Reading a Nanobody Interface on Cas2, Edit by Edit

The target is the CRISPR-associated endoribonuclease Cas2, a small protein that works with Cas1 when bacteria store new CRISPR spacers. The binder is a nanobody, a single antibody domain that reaches its target mainly through three loops, CDR1, CDR2 and CDR3. Everything said here about structure and binding is computed, not measured at the bench.

Residues are numbered sequentially along each chain as shown, not by an antibody scheme.

Target, Cas2: MKNMRCIYVVYDIQDDGLRSNLANILLFYGLHRVQYSVFNGLISMEDKYNLLREINSLSIGKEDKIHIFDLCKNCMSNAIMIGKIDEGKEHIIF

Starting design, nanobody: QVQLVESGGALVQPGGSLRLSCAASGFTLSIDNIRWYRQAPGKEREWVAGMKSSSGSTSYEDSVKGRFTISRDDARNTVYLQMNSLKPEDTAVYYCNVFLYENYWGQGTQVTVSS

In silico complex, binder last:
Amino acid sequence: MKNMRCIYVVYDIQDDGLRSNLANILLFYGLHRVQYSVFNGLISMEDKYNLLREINSLSIGKEDKIHIFDLCKNCMSNAIMIGKIDEGKEHIIF
Amino acid sequence: QVQLVESGGALVQPGGSLRLSCAASGFTLSIDNIRWYRQAPGKEREWVAGMKSSSGSTSYEDSVKGRFTISRDDARNTVYLQMNSLKPEDTAVYYCNVFLYENYWGQGTQVTVSS
């Protein structure tokens, strides 16, 4: 799909409620948890803008961080993933 | 004024079915994403199902896939959650949610699954 983007969302959030809220938002947008604080998946450009709009509305704490990486298809195809994948979950590989 | 009103929550036996409704007013449902959440006693609110305004596509949390179906009736400005094969772990208060410039929530409707 030429209008789909692969993104990674990596975060460090102290408050349990806010952290859970962010995870729920990411799940709704079709991203999958690949590590405790890392989500990854395919998202349309429109959904990406809506996701960013929702994330920007969060009242994150002073020490909280949210990083979003938008990866090209070639960059993603060269990614190296080492370690065990969570059982029973599918991970998106380009 | 933006309002969301959930209804249809009930006591039902395991294996049963139930349809929840969320009536919206003060905005048109198709202009933003619509979601169902639930909150069981002593637990954090969790996302259950959603429908995207952009594509109309639906998505579901893993534990409800194949059992729950979200749908929308634009003429009635109402979103539904059809819940089949209900399990005791589905017991919760169910909320509908829309994000416009901020999150809007209904007051919730209680679903109880017990024998």
């Amino acid at each position: 799909m030429k209008n789909m983007r692969c993104i990674y969302v990596v975060y460090d959030i102290q408050d349990d409620g806010l952290r859970s809220n962010l995870a729920n938002i990411l799940l709704f947008y079709g991203l999958h948890r690949v590590q405790y604080s890392v989500f990854n998946g395919l998202i349309s450009m429109e959904d990406k803008y809506n996701l960013l709009r929702e994330i920007n509305s969060l009242s994150i704490g002073k020490e909280d961080k949210i990083h979003i990486f938008d990866l090209c298809k070639n960059c993603m195809s060269n990614a190296i993933m080492i370690g065990k994948i969570d059982e029973g979950k599918e991970h998106i590989i380009f | 004024q933006v309002q969301l009103v959930e209804s249809g929550g009930a006591l039902v036996q395991p294996g049963g079915s139930l349809r929840l409704s969320c009536a919206a007013s003060g905005f048109t449902l198709s202009i933003d994403n619509i979601r169902w959440y639930r909150q069981a006693p002593g637990k954090e609110r969790e996302w259950v199902a959603g429908m995207k305004s952009s594509s109309g596509s639906t998505s579901y949390e893993d534990s409800v896939k194949g059992r729950f179906t979200i749908s929308r009736d634009d003429a009635r400005n109402t979103v539904y959650l059809q819940m089949n094969s209900l399990k005791p772990e589905d017991t919760a208060v169910y909320y509908c949610n829309v994000f416009l410039y901020e999150n809007y929530w209904g007051q919730g409707t209680q679903v109880t699954v017990s024998s």

The starting design sits across two helical stretches of the target, one holding Asn24, Leu27, Phe28 and Tyr29, the other Glu46, Asp47, Arg53 and Glu54. From CDR1, the binder's Asn33 and Arg35 pack on target Phe28, and Arg35 also forms a salt bridge with Glu54. From CDR2, Lys52 pairs with Asp47. From CDR3, Phe99 lies against Arg53, Glu54 and Ser57. The framework residue Trp47 covers Asn24, Leu27 and Phe28.

Each design below changes a few binder residues of the incumbent, meaning the best design so far. A design predicted to bind better becomes the new incumbent; otherwise its edits are dropped. Before reading each outcome, try to guess it from the old contacts.

1. The first design carries two CDR2 edits, Ser54→Lys and Ser59→Arg. In the incumbent, Ser54 packs on target Glu46 and hydrogen-bonds to Asp47, while the side chain of Ser59 hydrogen-bonds to the backbone of Phe28. In the event of these edits, affinity for the target will probably decrease, and by a large margin. The incumbent stays. The model gives no reliable placement for the new side chains; one plausible reason is that two long chains are hard to fit where two small ones sat.

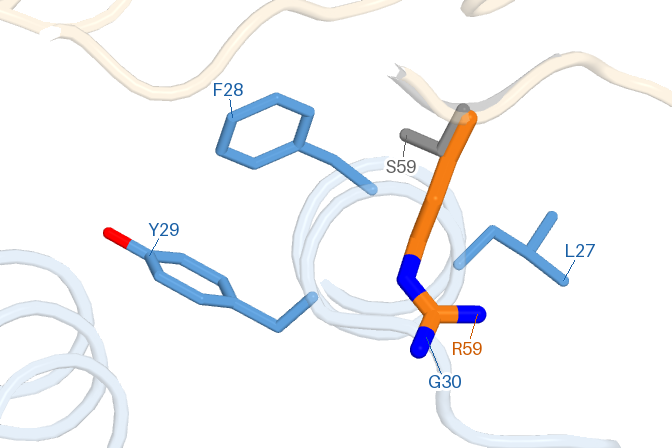
Ser59→Arg laid onto the earlier design's pose, with the old side chain gray, the new one orange, and target Leu27, Phe28, Tyr29 and Gly30 blue. These views use one predicted model apiece and draw its polar contacts as dashes; some don't hold up in repeat predictions, and the text doesn't count them.

2. Here Phe99→Leu and Tyr101→Phe, both in CDR3, are examined. Phe99 packs on target Arg53, Glu54 and Ser57; Tyr101 only grazes Arg53. Binding to the target is predicted to be greatly diminished by the pair, and the incumbent is kept. No new contacts can be read with confidence. The loss of the aromatic ring at 99 probably matters, since that ring covers three target residues, but the two edits are not separated.

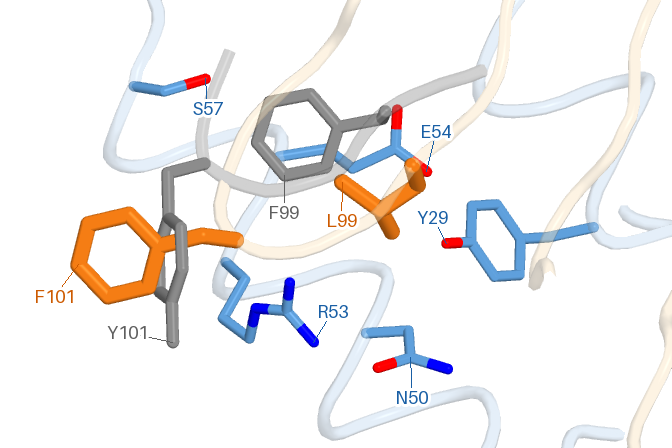
Phe99→Leu and Tyr101→Phe, with target Tyr29, Asn50, Arg53, Glu54 and Ser57.

3. This design combines Asp32→Arg in CDR1 with Tyr101→Trp in CDR3. Asp32 makes a salt bridge with target Arg53, the same residue that Tyr101 lightly touches. Carrying both edits, the binder is predicted to bind worse than the incumbent, which therefore remains. The new pose is too uncertain to interpret. A likely contributor is charge: the edit at 32 swaps an attractive partner for Arg53 for a repulsive one.

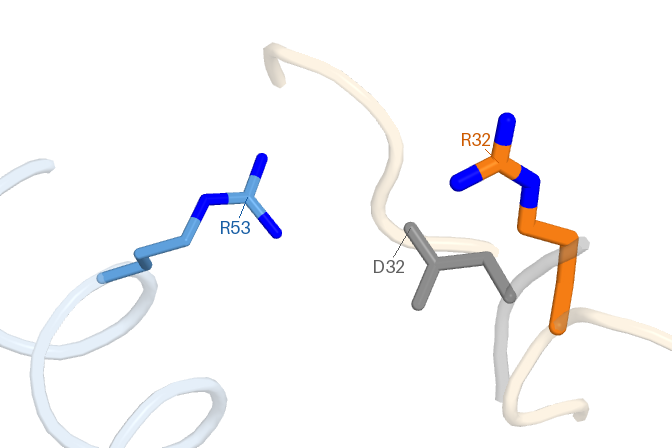
Asp32→Arg, with target Arg53.

4. The edits are Ile31→Phe in CDR1 and Ser54→Gly in CDR2. Ile31 has no steady contact with the target; Ser54 packs on Glu46 and hydrogen-bonds to Asp47. Judged against the incumbent, the pair is predicted to confer improved binding to the target, so both edits are carried forward. Oddly, the modelled contacts become fewer. Neither new residue holds the target steadily, Asp32 loses its salt bridge with Arg53, and Glu44 loses its hydrogen bond to Ser20. The contacts do not explain the gain.

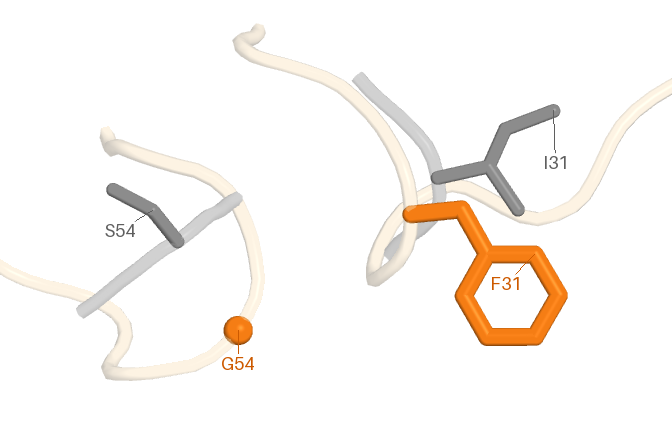
Ile31→Phe and Ser54→Gly, with the old binder laid onto the new pose and no target residue close enough to be drawn.

5. Three edits come together: Ser59→Arg, Phe99→Tyr and Leu100→Lys. In the new incumbent, Ser59 makes only slight contact with target Phe28, Phe99 still packs on Arg53, Glu54 and Ser57, and the backbone of Leu100 hydrogen-bonds to Arg53. When the three edits are modelled, the complex with the target is predicted to be strongly destabilized. The incumbent holds. No dependable pose emerges, but a lysine at 100 would bring positive charge close to Arg53, which may be part of the trouble.

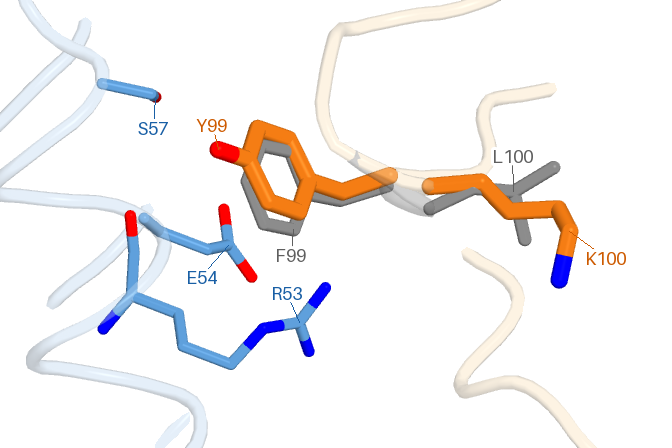
Phe99→Tyr and Leu100→Lys laid onto the earlier design's pose, with target Arg53, Glu54 and Ser57.

6. This design pairs Arg35→Phe with Ser59→Arg. Arg35 packs on target Phe28 and forms a salt bridge with Glu54; Ser59 lightly touches Phe28. In the event of this pair, affinity for the target will probably decrease, and the incumbent stands. This time the pose is readable. Phe35 still packs on Phe28 and Glu54, and Arg59 gains a hydrogen bond from its side chain to the backbone of Leu27. The backbone bond of Arg45 moves from Asn24 to Asn21. The new contacts seem not to repay the lost salt bridge with Glu54.

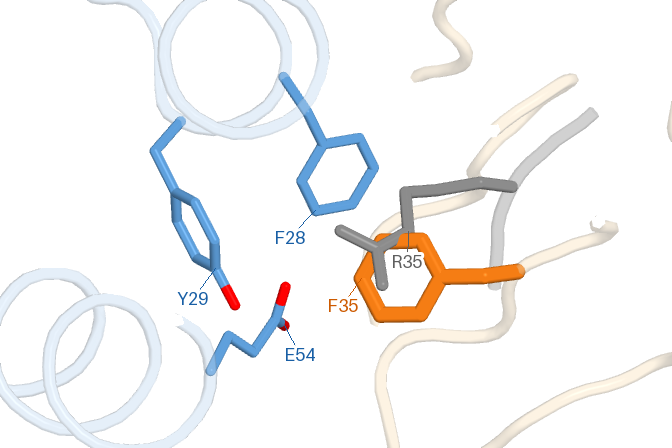
Arg35→Phe, with target Phe28, Tyr29 and Glu54.

7. Here Lys52→Leu, Ser59→Phe and Leu100→Glu are examined. Lys52 packs on target Phe28 and forms a salt bridge with Asp47, Ser59 has a faint contact with Phe28, and the backbone of Leu100 bonds to Arg53. Binding to the target is predicted to be greatly diminished by the set, and none of it is kept. The new side chains cannot be placed reliably. Leucine at 52 is greasy but uncharged, so it cannot answer Asp47, which is probably one cost among several.

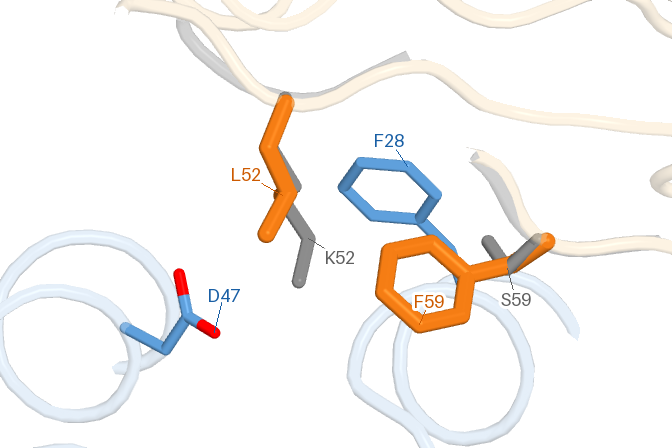
Lys52→Leu and Ser59→Phe laid onto the earlier design's pose, with target Phe28 and Asp47.

8. The edits are Gly50→Ser in CDR2 and Leu100→Ile in CDR3. Gly50 sits beside target Phe28 with hardly any contact; Leu100 bonds to Arg53 through its backbone. Carrying both, the binder is predicted to bind far worse than the incumbent, which stays in place. There is no trustworthy pose to inspect. Leucine and isoleucine are alike in size and greasiness, so the side chain added at 50 is the likelier suspect, though the pair leaves this open.

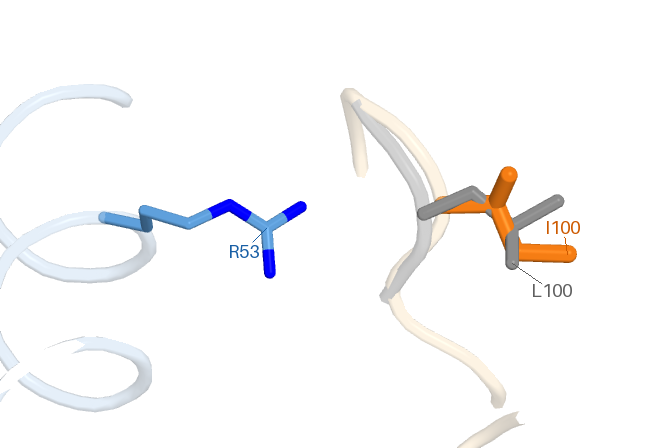
Leu100→Ile laid onto the earlier design's pose, with target Arg53.

9. Two CDR1 edits, Asn33→Tyr and Arg35→Asn, fall on neighboring contacts. Both old residues pack on target Phe28, and Arg35 adds its salt bridge with Glu54. Judged against the incumbent, the pair is predicted to confer much diminished binding to the target. The incumbent is unchanged. The model does not settle on a clear arrangement. Asparagine is shorter than arginine and carries no charge, so the link to Glu54 is probably lost.

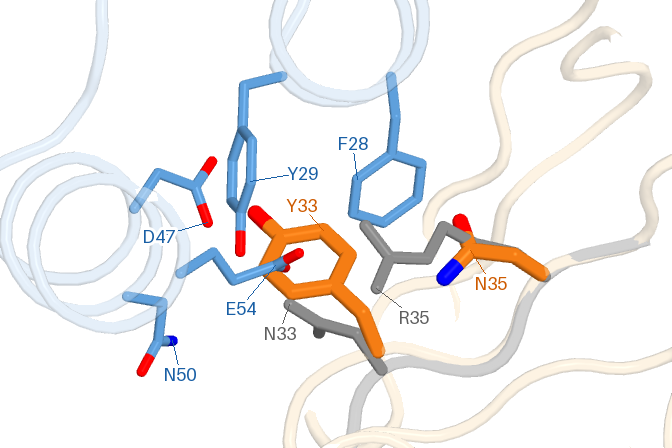
Asn33→Tyr and Arg35→Asn laid onto the earlier design's pose, with target Phe28, Tyr29, Asp47, Asn50 and Glu54.

10. Three CDR3 edits come together: Leu100→Ile, Tyr101→Thr and Asn103→Pro. The backbone of Leu100 bonds to target Arg53, Tyr101 grazes the same residue, and Asn103 lies at the edge of Glu54. When the trio is modelled, the complex with the target is predicted to be stabilized, and all three edits join the incumbent. Ile100 keeps the backbone bond, Thr101 still only brushes Arg53, and Pro103 comes near Ser57 instead. With contacts so little altered, they do not account for the gain.

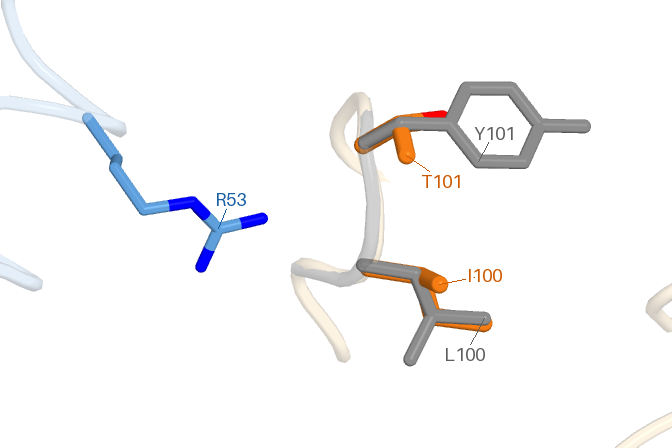
Leu100→Ile and Tyr101→Thr, with target Arg53.

11. This design carries Phe99→Tyr and Pro103→Val. Phe99 packs on target Arg53, Glu54 and Ser57, while Pro103 is only marginally in contact with Ser57. In the event of these edits, affinity for the target will probably decrease sharply, and the incumbent is retained. The new contacts remain unresolved. Tyrosine keeps the ring but adds a polar hydroxyl, which may sit poorly in a spot that phenylalanine fills.

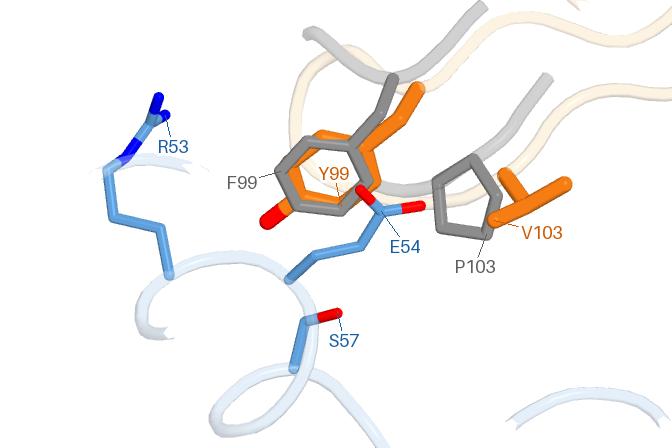
Phe99→Tyr and Pro103→Val, with target Arg53, Glu54 and Ser57.

12. Here Phe31→Ser and Asp32→Tyr, side by side in CDR1, are examined. In the current incumbent, neither old residue has a lasting contact with the target. Binding to the target is predicted to be enhanced by the pair, so both edits are carried forward. The new serine and tyrosine make no steady contact either. Whatever helps here lies outside the listed contacts, and the cause stays open.

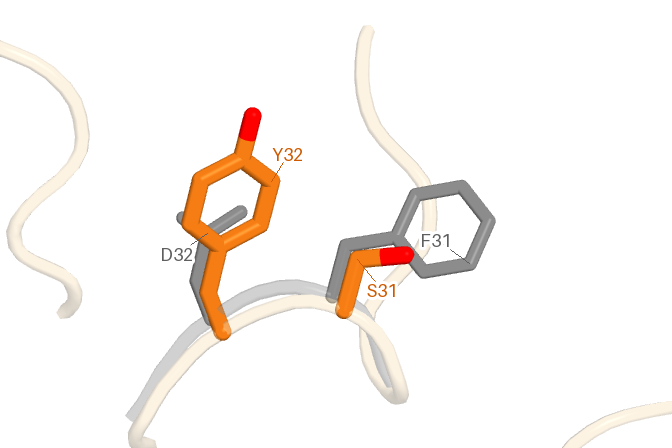
Phe31→Ser and Asp32→Tyr, with no target residue close enough to be drawn.

13. Arg35→Leu and Lys52→Tyr alter two charged positions at once. Arg35 pairs with target Glu54, Lys52 pairs with Asp47, and both pack on Phe28. Carrying these edits, the binder is predicted to bind far worse than the incumbent, which remains. No firm pose is available. Both replacements are uncharged, so two acidic target residues probably lose their partners together.

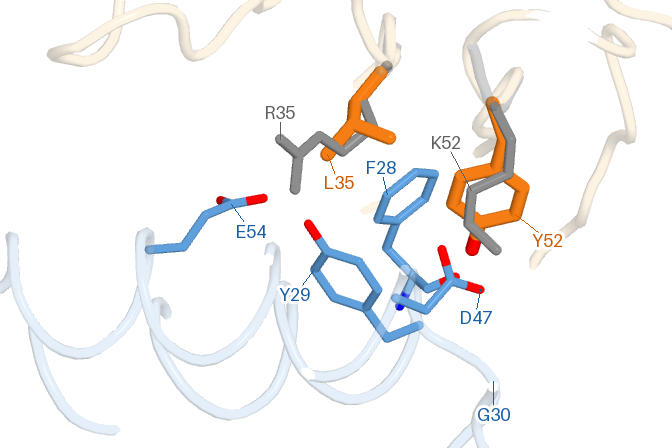
Arg35→Leu and Lys52→Tyr laid onto the earlier design's pose, with target Phe28, Tyr29, Gly30, Asp47 and Glu54.

14. The edits are Thr101→Gly and Pro103→Asn, in CDR3. Thr101 lightly touches target Arg53; Pro103 now has no steady contact. Judged against the incumbent, the pair is predicted to confer diminished binding to the target, and it is not kept. Gly101 brushes Arg53 and Ser57, and Asn103 skims Glu54, but the backbone bond from Ile100 to Arg53 disappears. Glycine is flexible and proline is rigid, so a looser loop may be the reason.

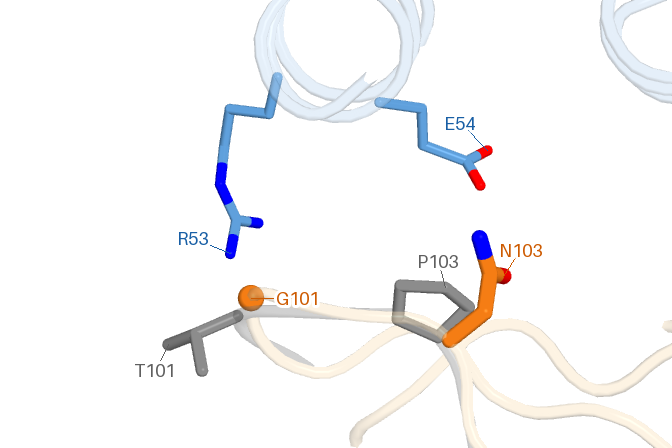
Thr101→Gly and Pro103→Asn, with target Arg53 and Glu54.

15. This design pairs Arg35→Phe with Ile100→Asp. Arg35 packs on target Phe28 and holds Glu54 by a salt bridge; Ile100 bonds to Arg53 through its backbone. When the pair is modelled, the complex with the target is predicted to be destabilized, so the incumbent keeps its place. Phe35 still packs on Phe28 and Glu54, and Asp100 keeps the backbone bond. Tyr37 no longer packs on Asn24. The missing charge pair with Glu54 is again a reasonable, unproven explanation.

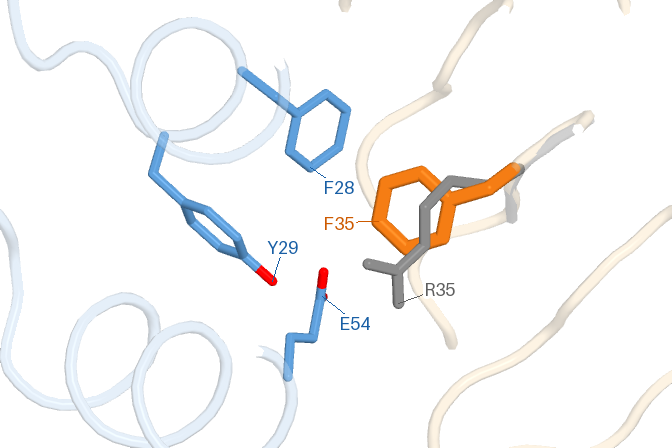
Arg35→Phe, with the old binder laid onto the new pose and target Phe28, Tyr29 and Glu54.

16. Lys52→Val and Phe99→Trp change one anchor in CDR2 and one in CDR3. Lys52 bridges to target Asp47 and packs on Phe28; Phe99 packs on Arg53, Glu54 and Ser57. In the event of both edits, affinity for the target will probably decrease by a wide margin. The incumbent stays. The pose is not dependable. Valine is short and uncharged, so it probably leaves Asp47 unanswered, while the share owed to tryptophan is unknown.

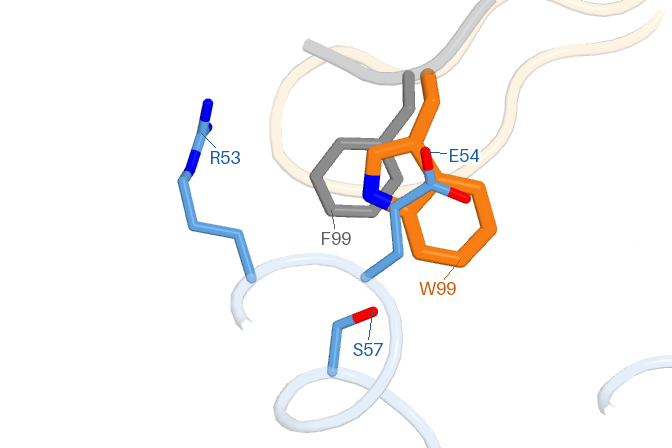
Phe99→Trp, with target Arg53, Glu54 and Ser57.

17. Here three CDR2 edits, Gly50→Pro, Lys52→Glu and Ser53→Thr, are examined. Gly50 is just within reach of target Phe28, Lys52 pairs with Asp47, and Ser53 has a passing contact with Glu46. Binding to the target is predicted to be greatly diminished by the set, and the incumbent is unchanged. The contacts cannot be read. Glutamate at 52 would set negative charge against Asp47, a likely source of repulsion.

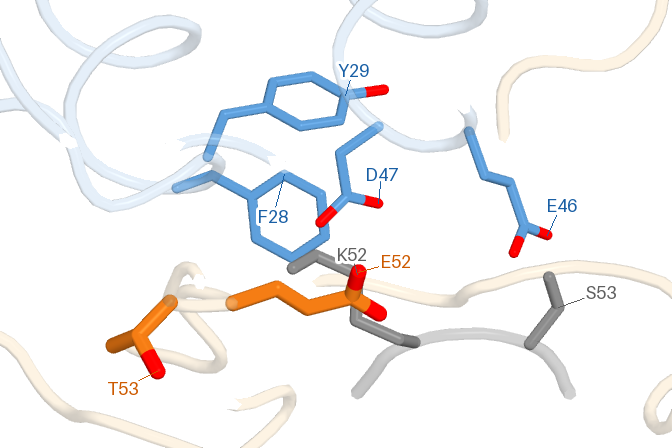
Lys52→Glu and Ser53→Thr laid onto the earlier design's pose, with target Phe28, Tyr29, Glu46 and Asp47.

18. The edits are Gly50→Val in CDR2 and Phe99→Thr in CDR3. Gly50 lies close to target Phe28 without gripping it; Phe99 covers Arg53, Glu54 and Ser57. Carrying both, the binder is predicted to bind far worse than the incumbent, and neither edit is kept. The model offers no secure placement. Threonine is small and has no ring, so it probably cannot cover the surface that phenylalanine does.

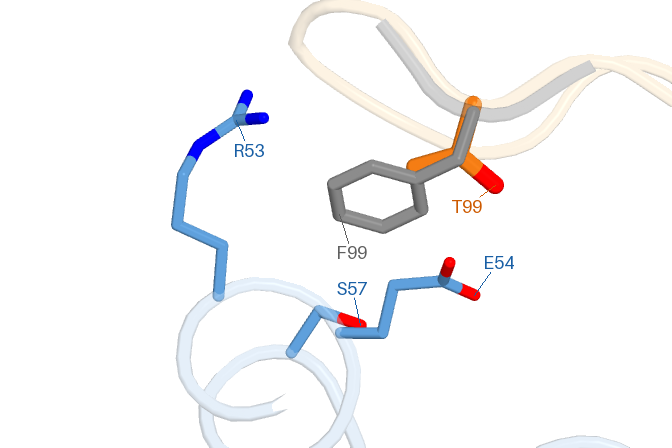
Phe99→Thr laid onto the earlier design's pose, with target Arg53, Glu54 and Ser57.

The overall best is therefore the design that stands after the twelfth paragraph. It differs from the start by Ile31→Ser, Asp32→Tyr, Ser54→Gly, Leu100→Ile, Tyr101→Thr and Asn103→Pro, and it is predicted to bind far better than the start.

Final design, nanobody: QVQLVESGGALVQPGGSLRLSCAASGFTLSSYNIRWYRQAPGKEREWVAGMKSGSGSTSYEDSVKGRFTISRDDARNTVYLQMNSLKPEDTAVYYCNVFITEPYWGQGTQVTVSS

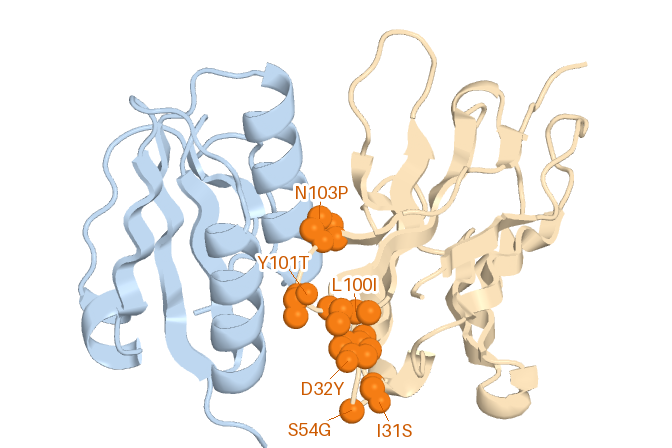
The whole final complex, with the target pale blue, the binder pale orange, and the side chains that differ from the start as orange spheres.

What does this target want from a binder? The predictions favor keeping a few anchors and adjusting the residues around them. Position 35 wants a long, positive side chain that packs on target Phe28 and pairs with Glu54; phenylalanine, leucine and asparagine all appear in weaker designs. Position 52 wants lysine, to meet Asp47 while lying on Phe28; leucine, tyrosine, valine and glutamate all accompany large predicted losses. Position 99 wants phenylalanine itself, since leucine, tyrosine, tryptophan and threonine fare no better. Asn33 and the framework residue Trp47 complete the cover over Phe28.

Small residues look safest at the edges of CDR2. Every side chain added at Gly50 comes with a large predicted loss, and arginine or phenylalanine at 59 never appears in an improved design. Glycine at 54 belongs to a favored pair. At 100, the useful contact is a backbone bond to Arg53, and isoleucine is compatible with it; charged residues there appear only in weaker designs. Threonine at 101 and proline at 103 belong to the favored CDR3 set, as serine at 31 and tyrosine at 32 do in CDR1, although the contacts do not show why.

These lessons carry a shared doubt: every edit was tested with at least one other, so no single change is proven to be the cause. The predictions advise against removing the positive charges that face Glu54 and Asp47, replacing Phe99, or crowding Gly50. They also show that a better design need not have more contacts.